# An antibody interface on a rhodanese domain

A surface that mixes oily side chains with charged ones poses a double problem: a binder must cover the nonpolar parts while leaving nearby polar groups with either a partner or access to water. The site studied here is such a surface, on a rhodanese domain-containing protein from an unclassified member of the Porticoccaceae.

The target sequence, possibly one domain of the protein, is: MSGLEFTLKNHMTLDKDLTPKKDIMHITSPRRGDVIIDVRHPSEIEDMPLDCYPDNKVICIPFFNLPEKARNLDRETSYLVFCGKGIMSRLHANLLRDRGFLHIGILKYTENKKAL

The starting antibody Fv is: VH: DVQLQESGPSLVKPSQTLSLTCSVTGDSITYYLWSWIRKFPGNRLEYMGYVLYNGDTNYNPSLKSRISITRDTSKNQYYLDLNSVTTEDTATYYCANDDFDYWGQGTLVTVSA VL: DIVLTQSPATLSVTPGNSVSLSCRASQSIYDDLHWYQQKSHESPRLLIKAASERVSGIPSRFSGSGSGTDFTLSINSVETEDFGMYFCQQMENLPFTFGGGTKLEIK

A model of the two together, with the target as the first chain:
Amino acid sequence: MSGLEFTLKNHMTLDKDLTPKKDIMHITSPRRGDVIIDVRHPSEIEDMPLDCYPDNKVICIPFFNLPEKARNLDRETSYLVFCGKGIMSRLHANLLRDRGFLHIGILKYTENKKAL
Amino acid sequence: DVQLQESGPSLVKPSQTLSLTCSVTGDSITYYLWSWIRKFPGNRLEYMGYVLYNGDTNYNPSLKSRISITRDTSKNQYYLDLNSVTTEDTATYYCANDDFDYWGQGTLVTVSA
Amino acid sequence: DIVLTQSPATLSVTPGNSVSLSCRASQSIYDDLHWYQQKSHESPRLLIKAASERVSGIPSRFSGSGSGTDFTLSINSVETEDFGMYFCQQMENLPFTFGGGTKLEIK
């Protein structure tokens, strides 16, 4: 059994071992190893690139593609979902958690005019 | 810029269905989230529910099974149906985008015999 | 449902003076608190998003602060065009909820 297959089986636990769903944490300071999923529309990314996190990998998966593209994401990687100040990050963080992603948070962007 | 415009009847009789249309220009309703909100006499605002980019909906539990939000993506319109209305449903109805930075002008719907 | 309690219900102010409007949440909503102005016969106008971020085009005399459960909208040097209703709104949990509003009226 490959490591990925073993990992998936452990996260898709037996019915009687279901873990209570956790609240999604709001994070302002990503840790090393957190991967940021920018779910904004490409035009919003073009207008305000998310380039203030040089120590974190940023992947761009528009919110309308995330339900399908999530199948190819590693369930054990720590993800922070970002959509600015809207509600899309919350809805899609819940989607990922419900699909068995172990470490999901919401990236809260601080006011960039004061991020000198 | 996104523009939203509500349309529909201004007078509805009790027990009937209140039906409104929101016409959206400047963005596609197949992206983001699209909301209905109402304001009662006395300045109380109530969030009614949304339709998501994929057609999924979420409704305020206070409206229970009386509310339905639907859409027609070919017309870039989404709709509000509120069943079994009473005079307590008299309000100004607004549509709004996901961030609530664009609102329609609002339409007053009076429920009266 | 998350209850937002706004106070005071009414503020009477002479133009040129400063005011603060309070919004308190029944549980932590982090910074997912938004402020609106609504004048008679108009749609709500978003002033402040995420507790403290002023929306483009909103005058600098408007500012927001707070996190968790206690939030404040401040208006420095109130102008005659500022009178109307002010609402707070949370977007942390569904259903989204609004406060009961504060009426700002010119003394």

Each chain is numbered sequentially, not by an antibody scheme, and residues without a heavy-chain or light-chain label belong to the target. All structures and outcomes here come from prediction, and no affinity has been measured. Each variant is built on, and compared with, the best design so far.

## Heavy-chain CDR2 and the aromatic patch

Heavy-chain Y53 lies against target F63, F64, M88 and H92, and hydrogen-bonds to H92 and the F63 backbone. Removing its hydroxyl with Y53F is computed to be unfavorable. The variant has no reliably modelled binding arrangement, perhaps because those hydrogen bonds help anchor the starting one. The tyrosine stays.

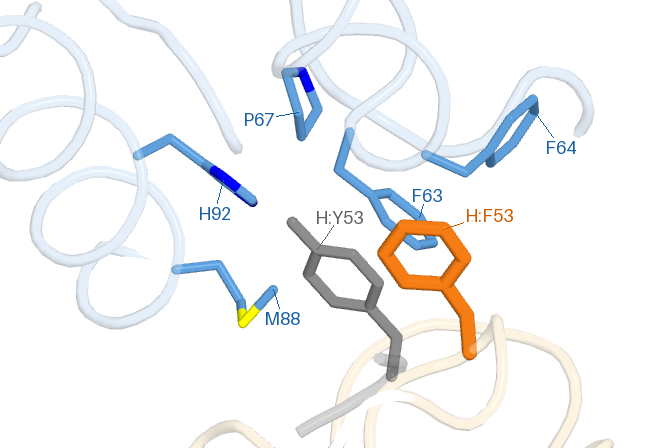
Heavy-chain Y53F near target F63, F64, M88 and H92, with the old side chain gray, the new one orange and target residues blue. Only one of the repeated predictions is pictured each time, with dashes for its possible hydrogen bonds; the text goes by what most predictions agree on, which may be fewer bonds.

The next variant combines heavy-chain Y53F with heavy-chain I29K, at a position without steady target contact, and light-chain M91Y, where methionine touches I87. It is predicted to bind more tightly, and all three swaps are kept. The antibody shifts on the target: heavy-chain F53 meets F63 and F64, light-chain Y91 reaches both I87 and R90, and heavy-chain K29 makes no steady contact. The hydroxyl at position 53 thus seems dispensable in this new arrangement, although no single swap can take the credit.

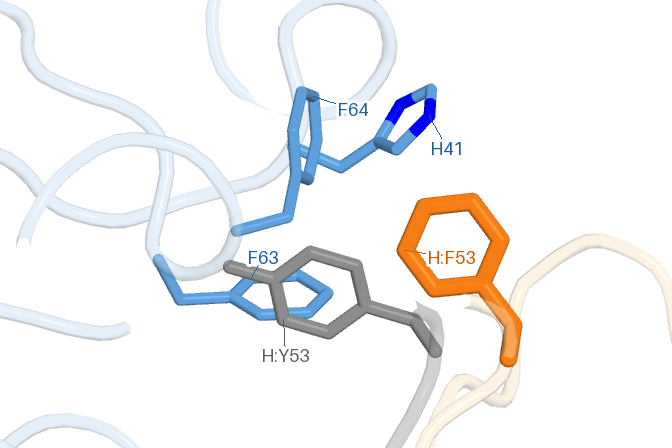
Heavy-chain Y53F near target H41, F63 and F64, with the old binder laid onto the new pose.

## Heavy-chain CDR3 and the surface around I87

Heavy-chain Y31 now only grazes K85, and heavy-chain D98 grazes K85 and I87. Heavy-chain Y31S and D98Q are made with light-chain V55A, which has no steady hold on the target. The combination is expected to enhance affinity and becomes the best design so far. Of the new residues, only heavy-chain Q98 makes steady contact, resting against M88. A neutral amide may suit that nonpolar neighbor better than a carboxylate, but the swaps are not separated.

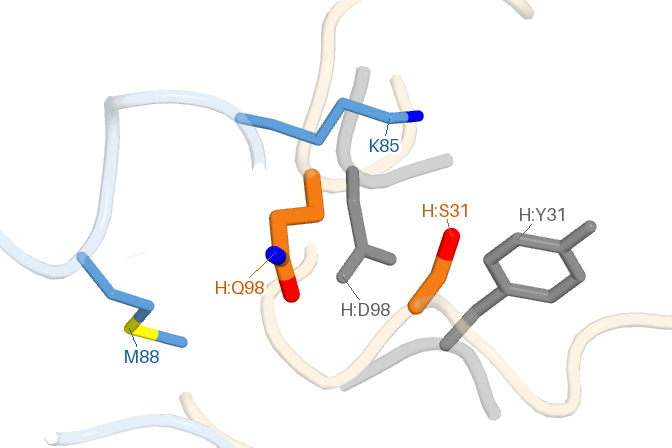
Heavy-chain D98Q and Y31S with target K85 and M88.

Three heavy-chain swaps follow: S28V at a noncontacting position, Q98D at the M88 contact, and F100L where the ring meets I87. This variant is predicted to bind much more weakly and is discarded. Heavy-chain D98 forms a salt bridge with K85, but heavy-chain L100 loses I87, and light-chain Y91 loses R90. The new ion pair apparently cannot make up for the lost packing.

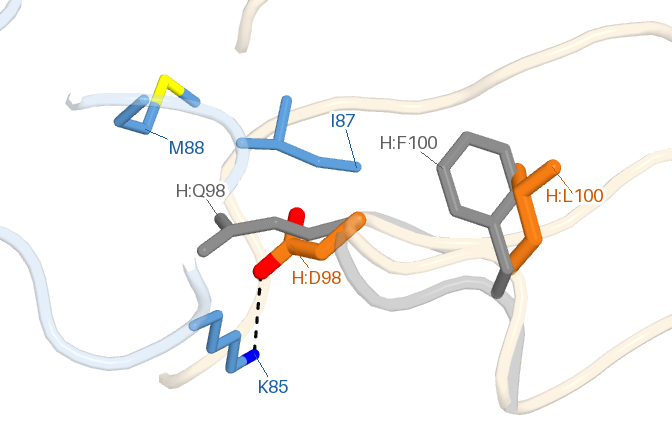
Heavy-chain Q98D and F100L with target K85, I87 and M88.

Heavy-chain Q98D and F100L, at the same M88 and I87 contacts, are next joined by W34F, another noncontacting heavy-chain position. A large drop in affinity is again predicted, so none is kept. Here heavy-chain D98 only brushes I87 and M88, heavy-chain L100 makes no steady contact, and heavy-chain D99 gives up its salt bridge with K85. Suspicion falls on the two shared swaps.

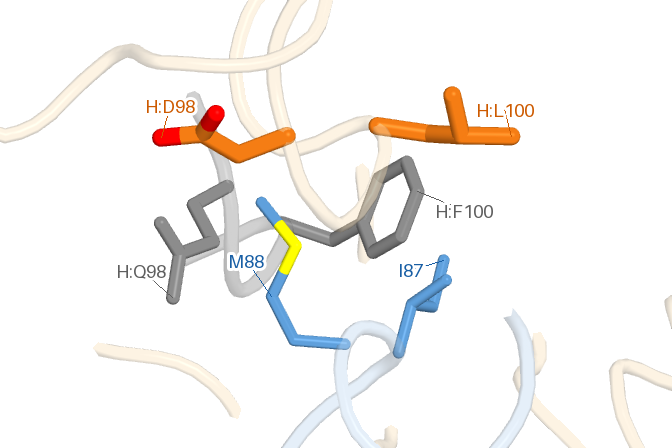
Heavy-chain Q98D and F100L with target I87 and M88.

Heavy-chain F100L alone isolates the ring that touches I87. The swap is expected to reduce affinity, though less than either triple, and is dropped. Leucine is hydrophobic too, but probably lacks the reach to meet I87. The greater losses in the triples suggest an added cost from their other swaps.

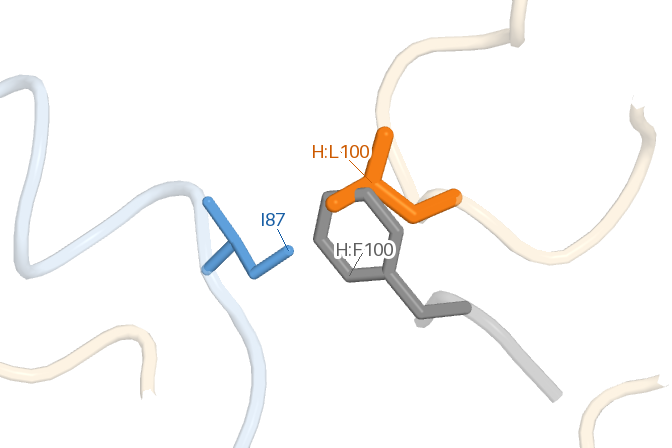
Heavy-chain F100L beside target I87.

## Polar and aromatic positions across both chains

Light-chain D31 forms a salt bridge with target K108. Replacing it through D31V is computed to be strongly unfavorable, and the aspartate stays. Valine only skims H26 and R90, the antibody shifts, and heavy-chain D99 loses its salt bridge with K85. The ion pair with K108 may therefore help position the whole binder.

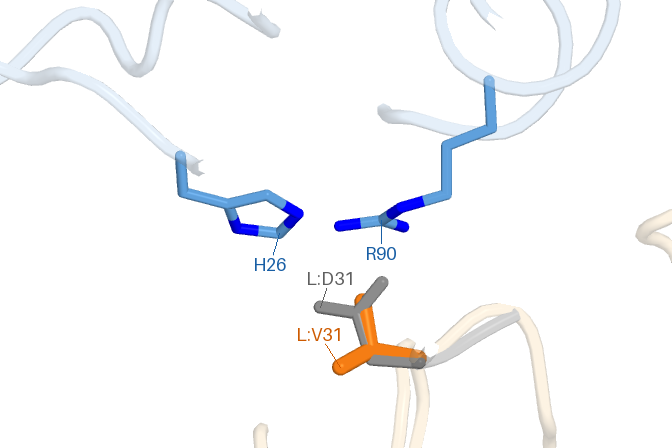
Light-chain D31V near target H26 and R90, with the old binder laid onto the new pose.

Heavy-chain N54 makes only glancing contact with F64. With N54D, predicted binding is much weaker, and the swap is rejected. No dependable complex emerges, so contacts cannot explain the result. One possibility is that a charge is costly so near an aromatic patch.

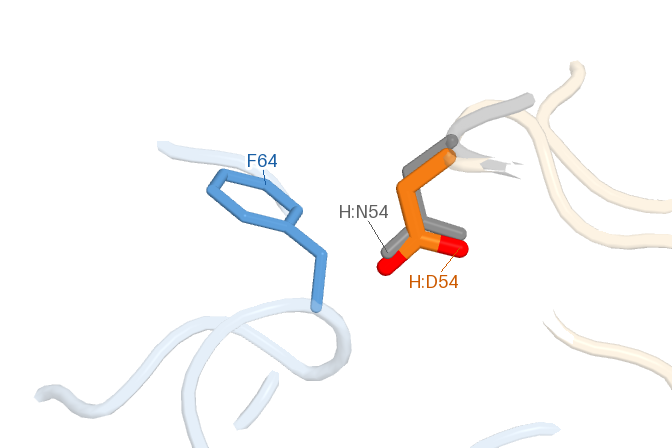
Heavy-chain N54D near target F64, with the variant laid onto the earlier design's pose.

Another variant combines heavy-chain Q98D and D99I with light-chain D32E. The old residues respectively touch M88, pair with K85 and pair with R90. Together the swaps are computed to be unfavorable and are not retained. Heavy-chain D98 takes over the K85 salt bridge, heavy-chain I99 leans on that lysine, and light-chain E32 keeps R90 while adding a hydrogen bond to H26. Lost contacts, including heavy-chain Q98 with M88 and light-chain Y91 with R90, may outweigh these gains, but the cause is not isolated.

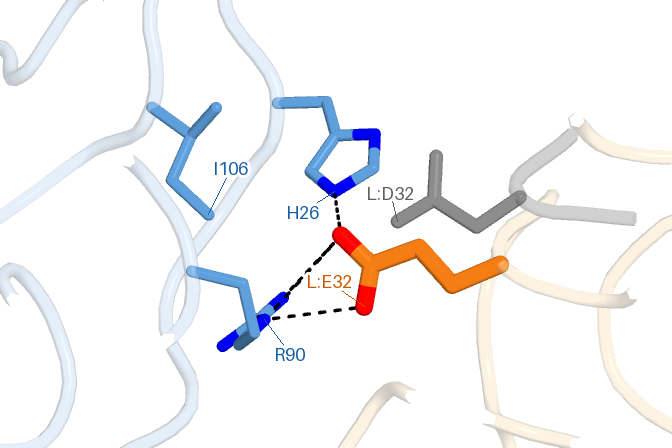
Light-chain D32E with target H26, R90 and I106.

Light-chain Y30 rests against H26. The swap Y30E leaves predicted affinity essentially unchanged, so the tyrosine remains. Glutamate touches H26 as well, suggesting that this contact does not require a ring.

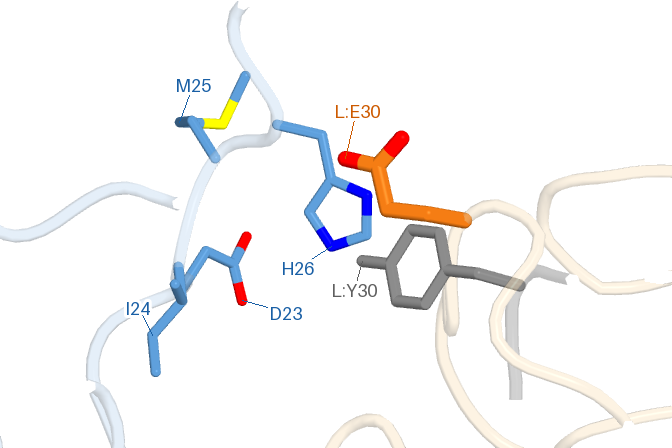
Light-chain Y30E with target D23, I24, M25 and H26.

Heavy-chain F100G removes the entire side chain that meets I87. The variant is predicted to bind far more weakly and is set aside. Heavy-chain L33 and light-chain F96 now touch I87, but glycine does not, and heavy-chain Q98 loses M88. Phenylalanine, leucine and glycine fall in order of size, suggesting that bulk fills this space and perhaps supports the loop.

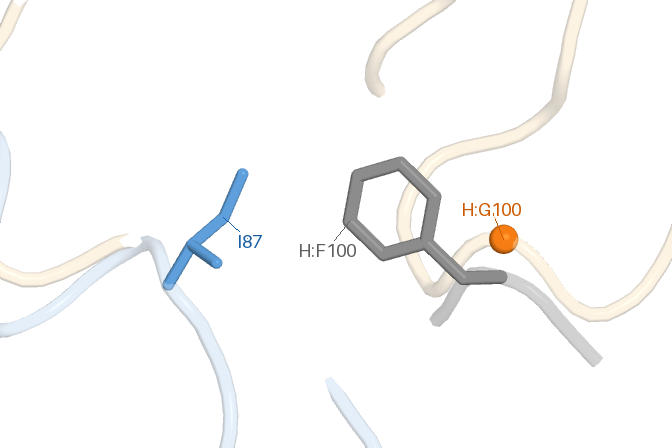
Heavy-chain F100G beside target I87.

## Light-chain CDR3

Light-chain E92 hydrogen-bonds to H26 and, through its backbone, to target N94. Shortening it with E92S is computed to be roughly neutral, and the swap is not adopted. Serine keeps the backbone bond but loses H26, which implies that the glutamate side chain brings little net benefit.

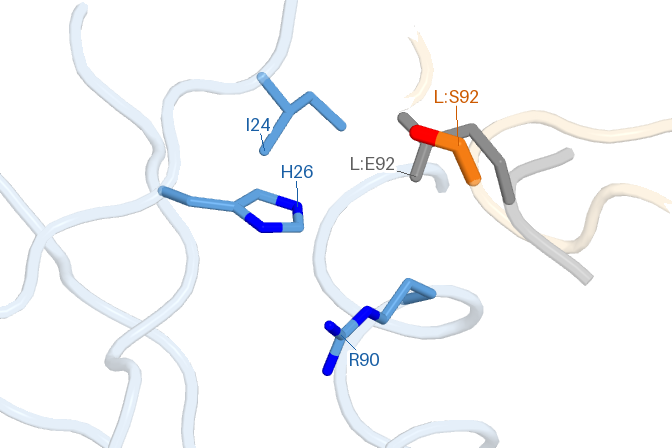
Light-chain E92S with target I24, H26 and R90.

Light-chain L94 sits against target L91. Enlarging it through L94F is expected to enhance affinity, and this variant becomes the best design so far. The partner is still L91, so the likely gain is fuller coverage of the same nonpolar surface.

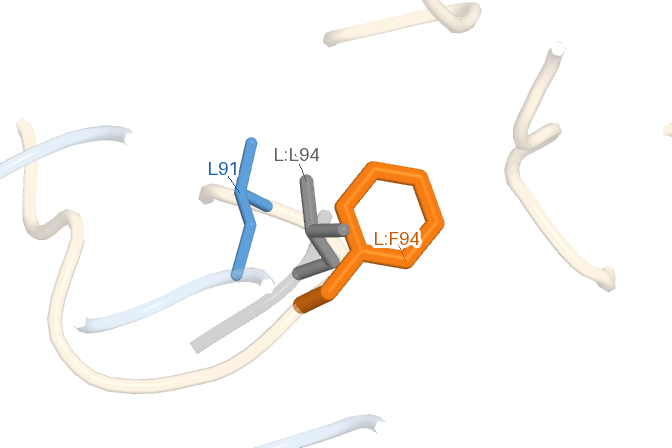
Light-chain L94F beside target L91.

Besides its hydrogen bonds to H26 and N94, light-chain E92 now lies close to the like charge of D23. The charge reversal E92R is predicted to tighten binding and is carried forward. Arginine retains both hydrogen bonds, forms a salt bridge with D23, and lies along I24 while bonding to its backbone. Since serine removed the charge without benefit, the gain probably comes from these new interactions more than from relief of repulsion.

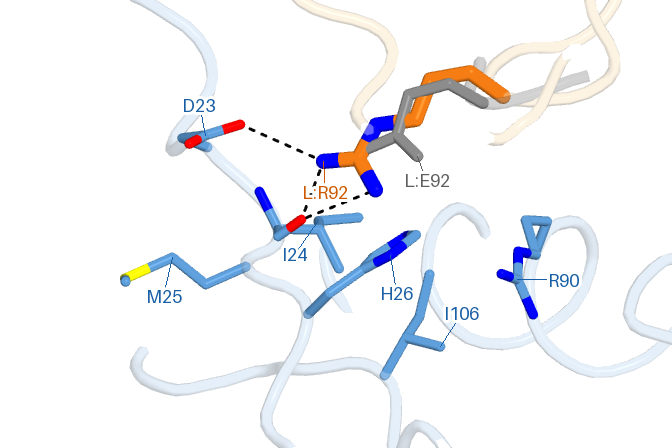
Light-chain E92R with target D23, I24, M25, H26 and R90.

## Heavy-chain CDR1

Heavy-chain Y32 touches H41, E44 and F63 and hydrogen-bonds to S43. The swap Y32L is expected to reduce affinity sharply, so the tyrosine is retained. Leucine keeps H41 and F63 but loses S43 and E44, and heavy-chain F53 comes away from F63 and F64. Tyrosine appears to suit this boundary because it offers both a ring and a polar tip.

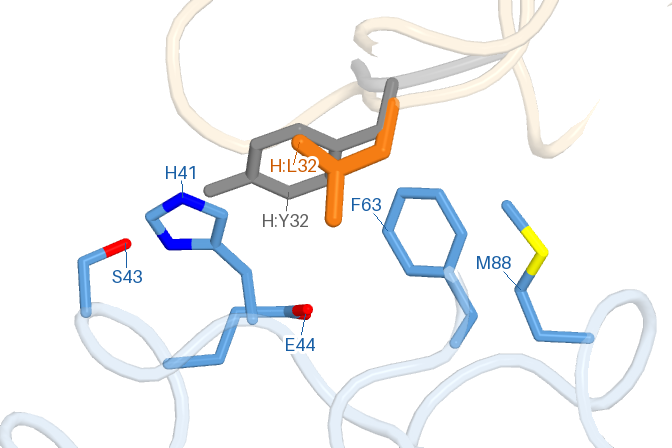
Heavy-chain Y32L with target H41, S43, E44, F63 and M88.

## What the target wants from a binder

The best design overall carries heavy-chain I29K, Y31S, Y53F and D98Q with light-chain V55A, M91Y, E92R and L94F. Its interface is modelled with confidence, and it is predicted to bind far more tightly than the start.

Its sequence is: VH: DVQLQESGPSLVKPSQTLSLTCSVTGDSKTSYLWSWIRKFPGNRLEYMGYVLFNGDTNYNPSLKSRISITRDTSKNQYYLDLNSVTTEDTATYYCANQDFDYWGQGTLVTVSA VL: DIVLTQSPATLSVTPGNSVSLSCRASQSIYDDLHWYQQKSHESPRLLIKAASERASGIPSRFSGSGSGTDFTLSINSVETEDFGMYFCQQYRNFPFTFGGGTKLEIK

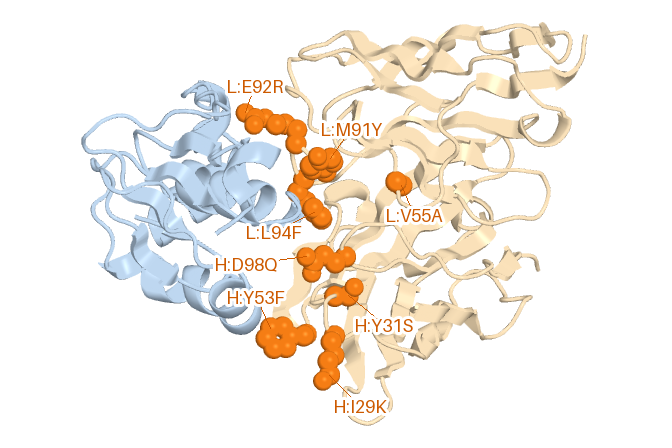
The final complex, with the target pale blue, the binder pale orange and side chains that differ from the start as orange spheres.

The predictions favor aromatic side chains over the nonpolar surface: heavy-chain F100 at I87, light-chain F94 at L91, and heavy-chain Y32 where F63 borders S43 and E44. Heavy-chain F53, heavy-chain Q98 and light-chain Y91 also belong to the favored design, but their support comes only from combined swaps.

Around this surface, the predictions favor complementary charges, most clearly light-chain D31 for K108 and light-chain R92 for D23. Heavy-chain D99 and light-chain D32 pair with K85 and R90, though neither is tested alone, while light-chain position 30 tolerates either tyrosine or glutamate. The changes to avoid, on these predictions, are shrinking heavy-chain Y32 or F100, replacing light-chain D31 with a nonpolar residue, and placing aspartate at heavy-chain position 54 or, less certainly, 98.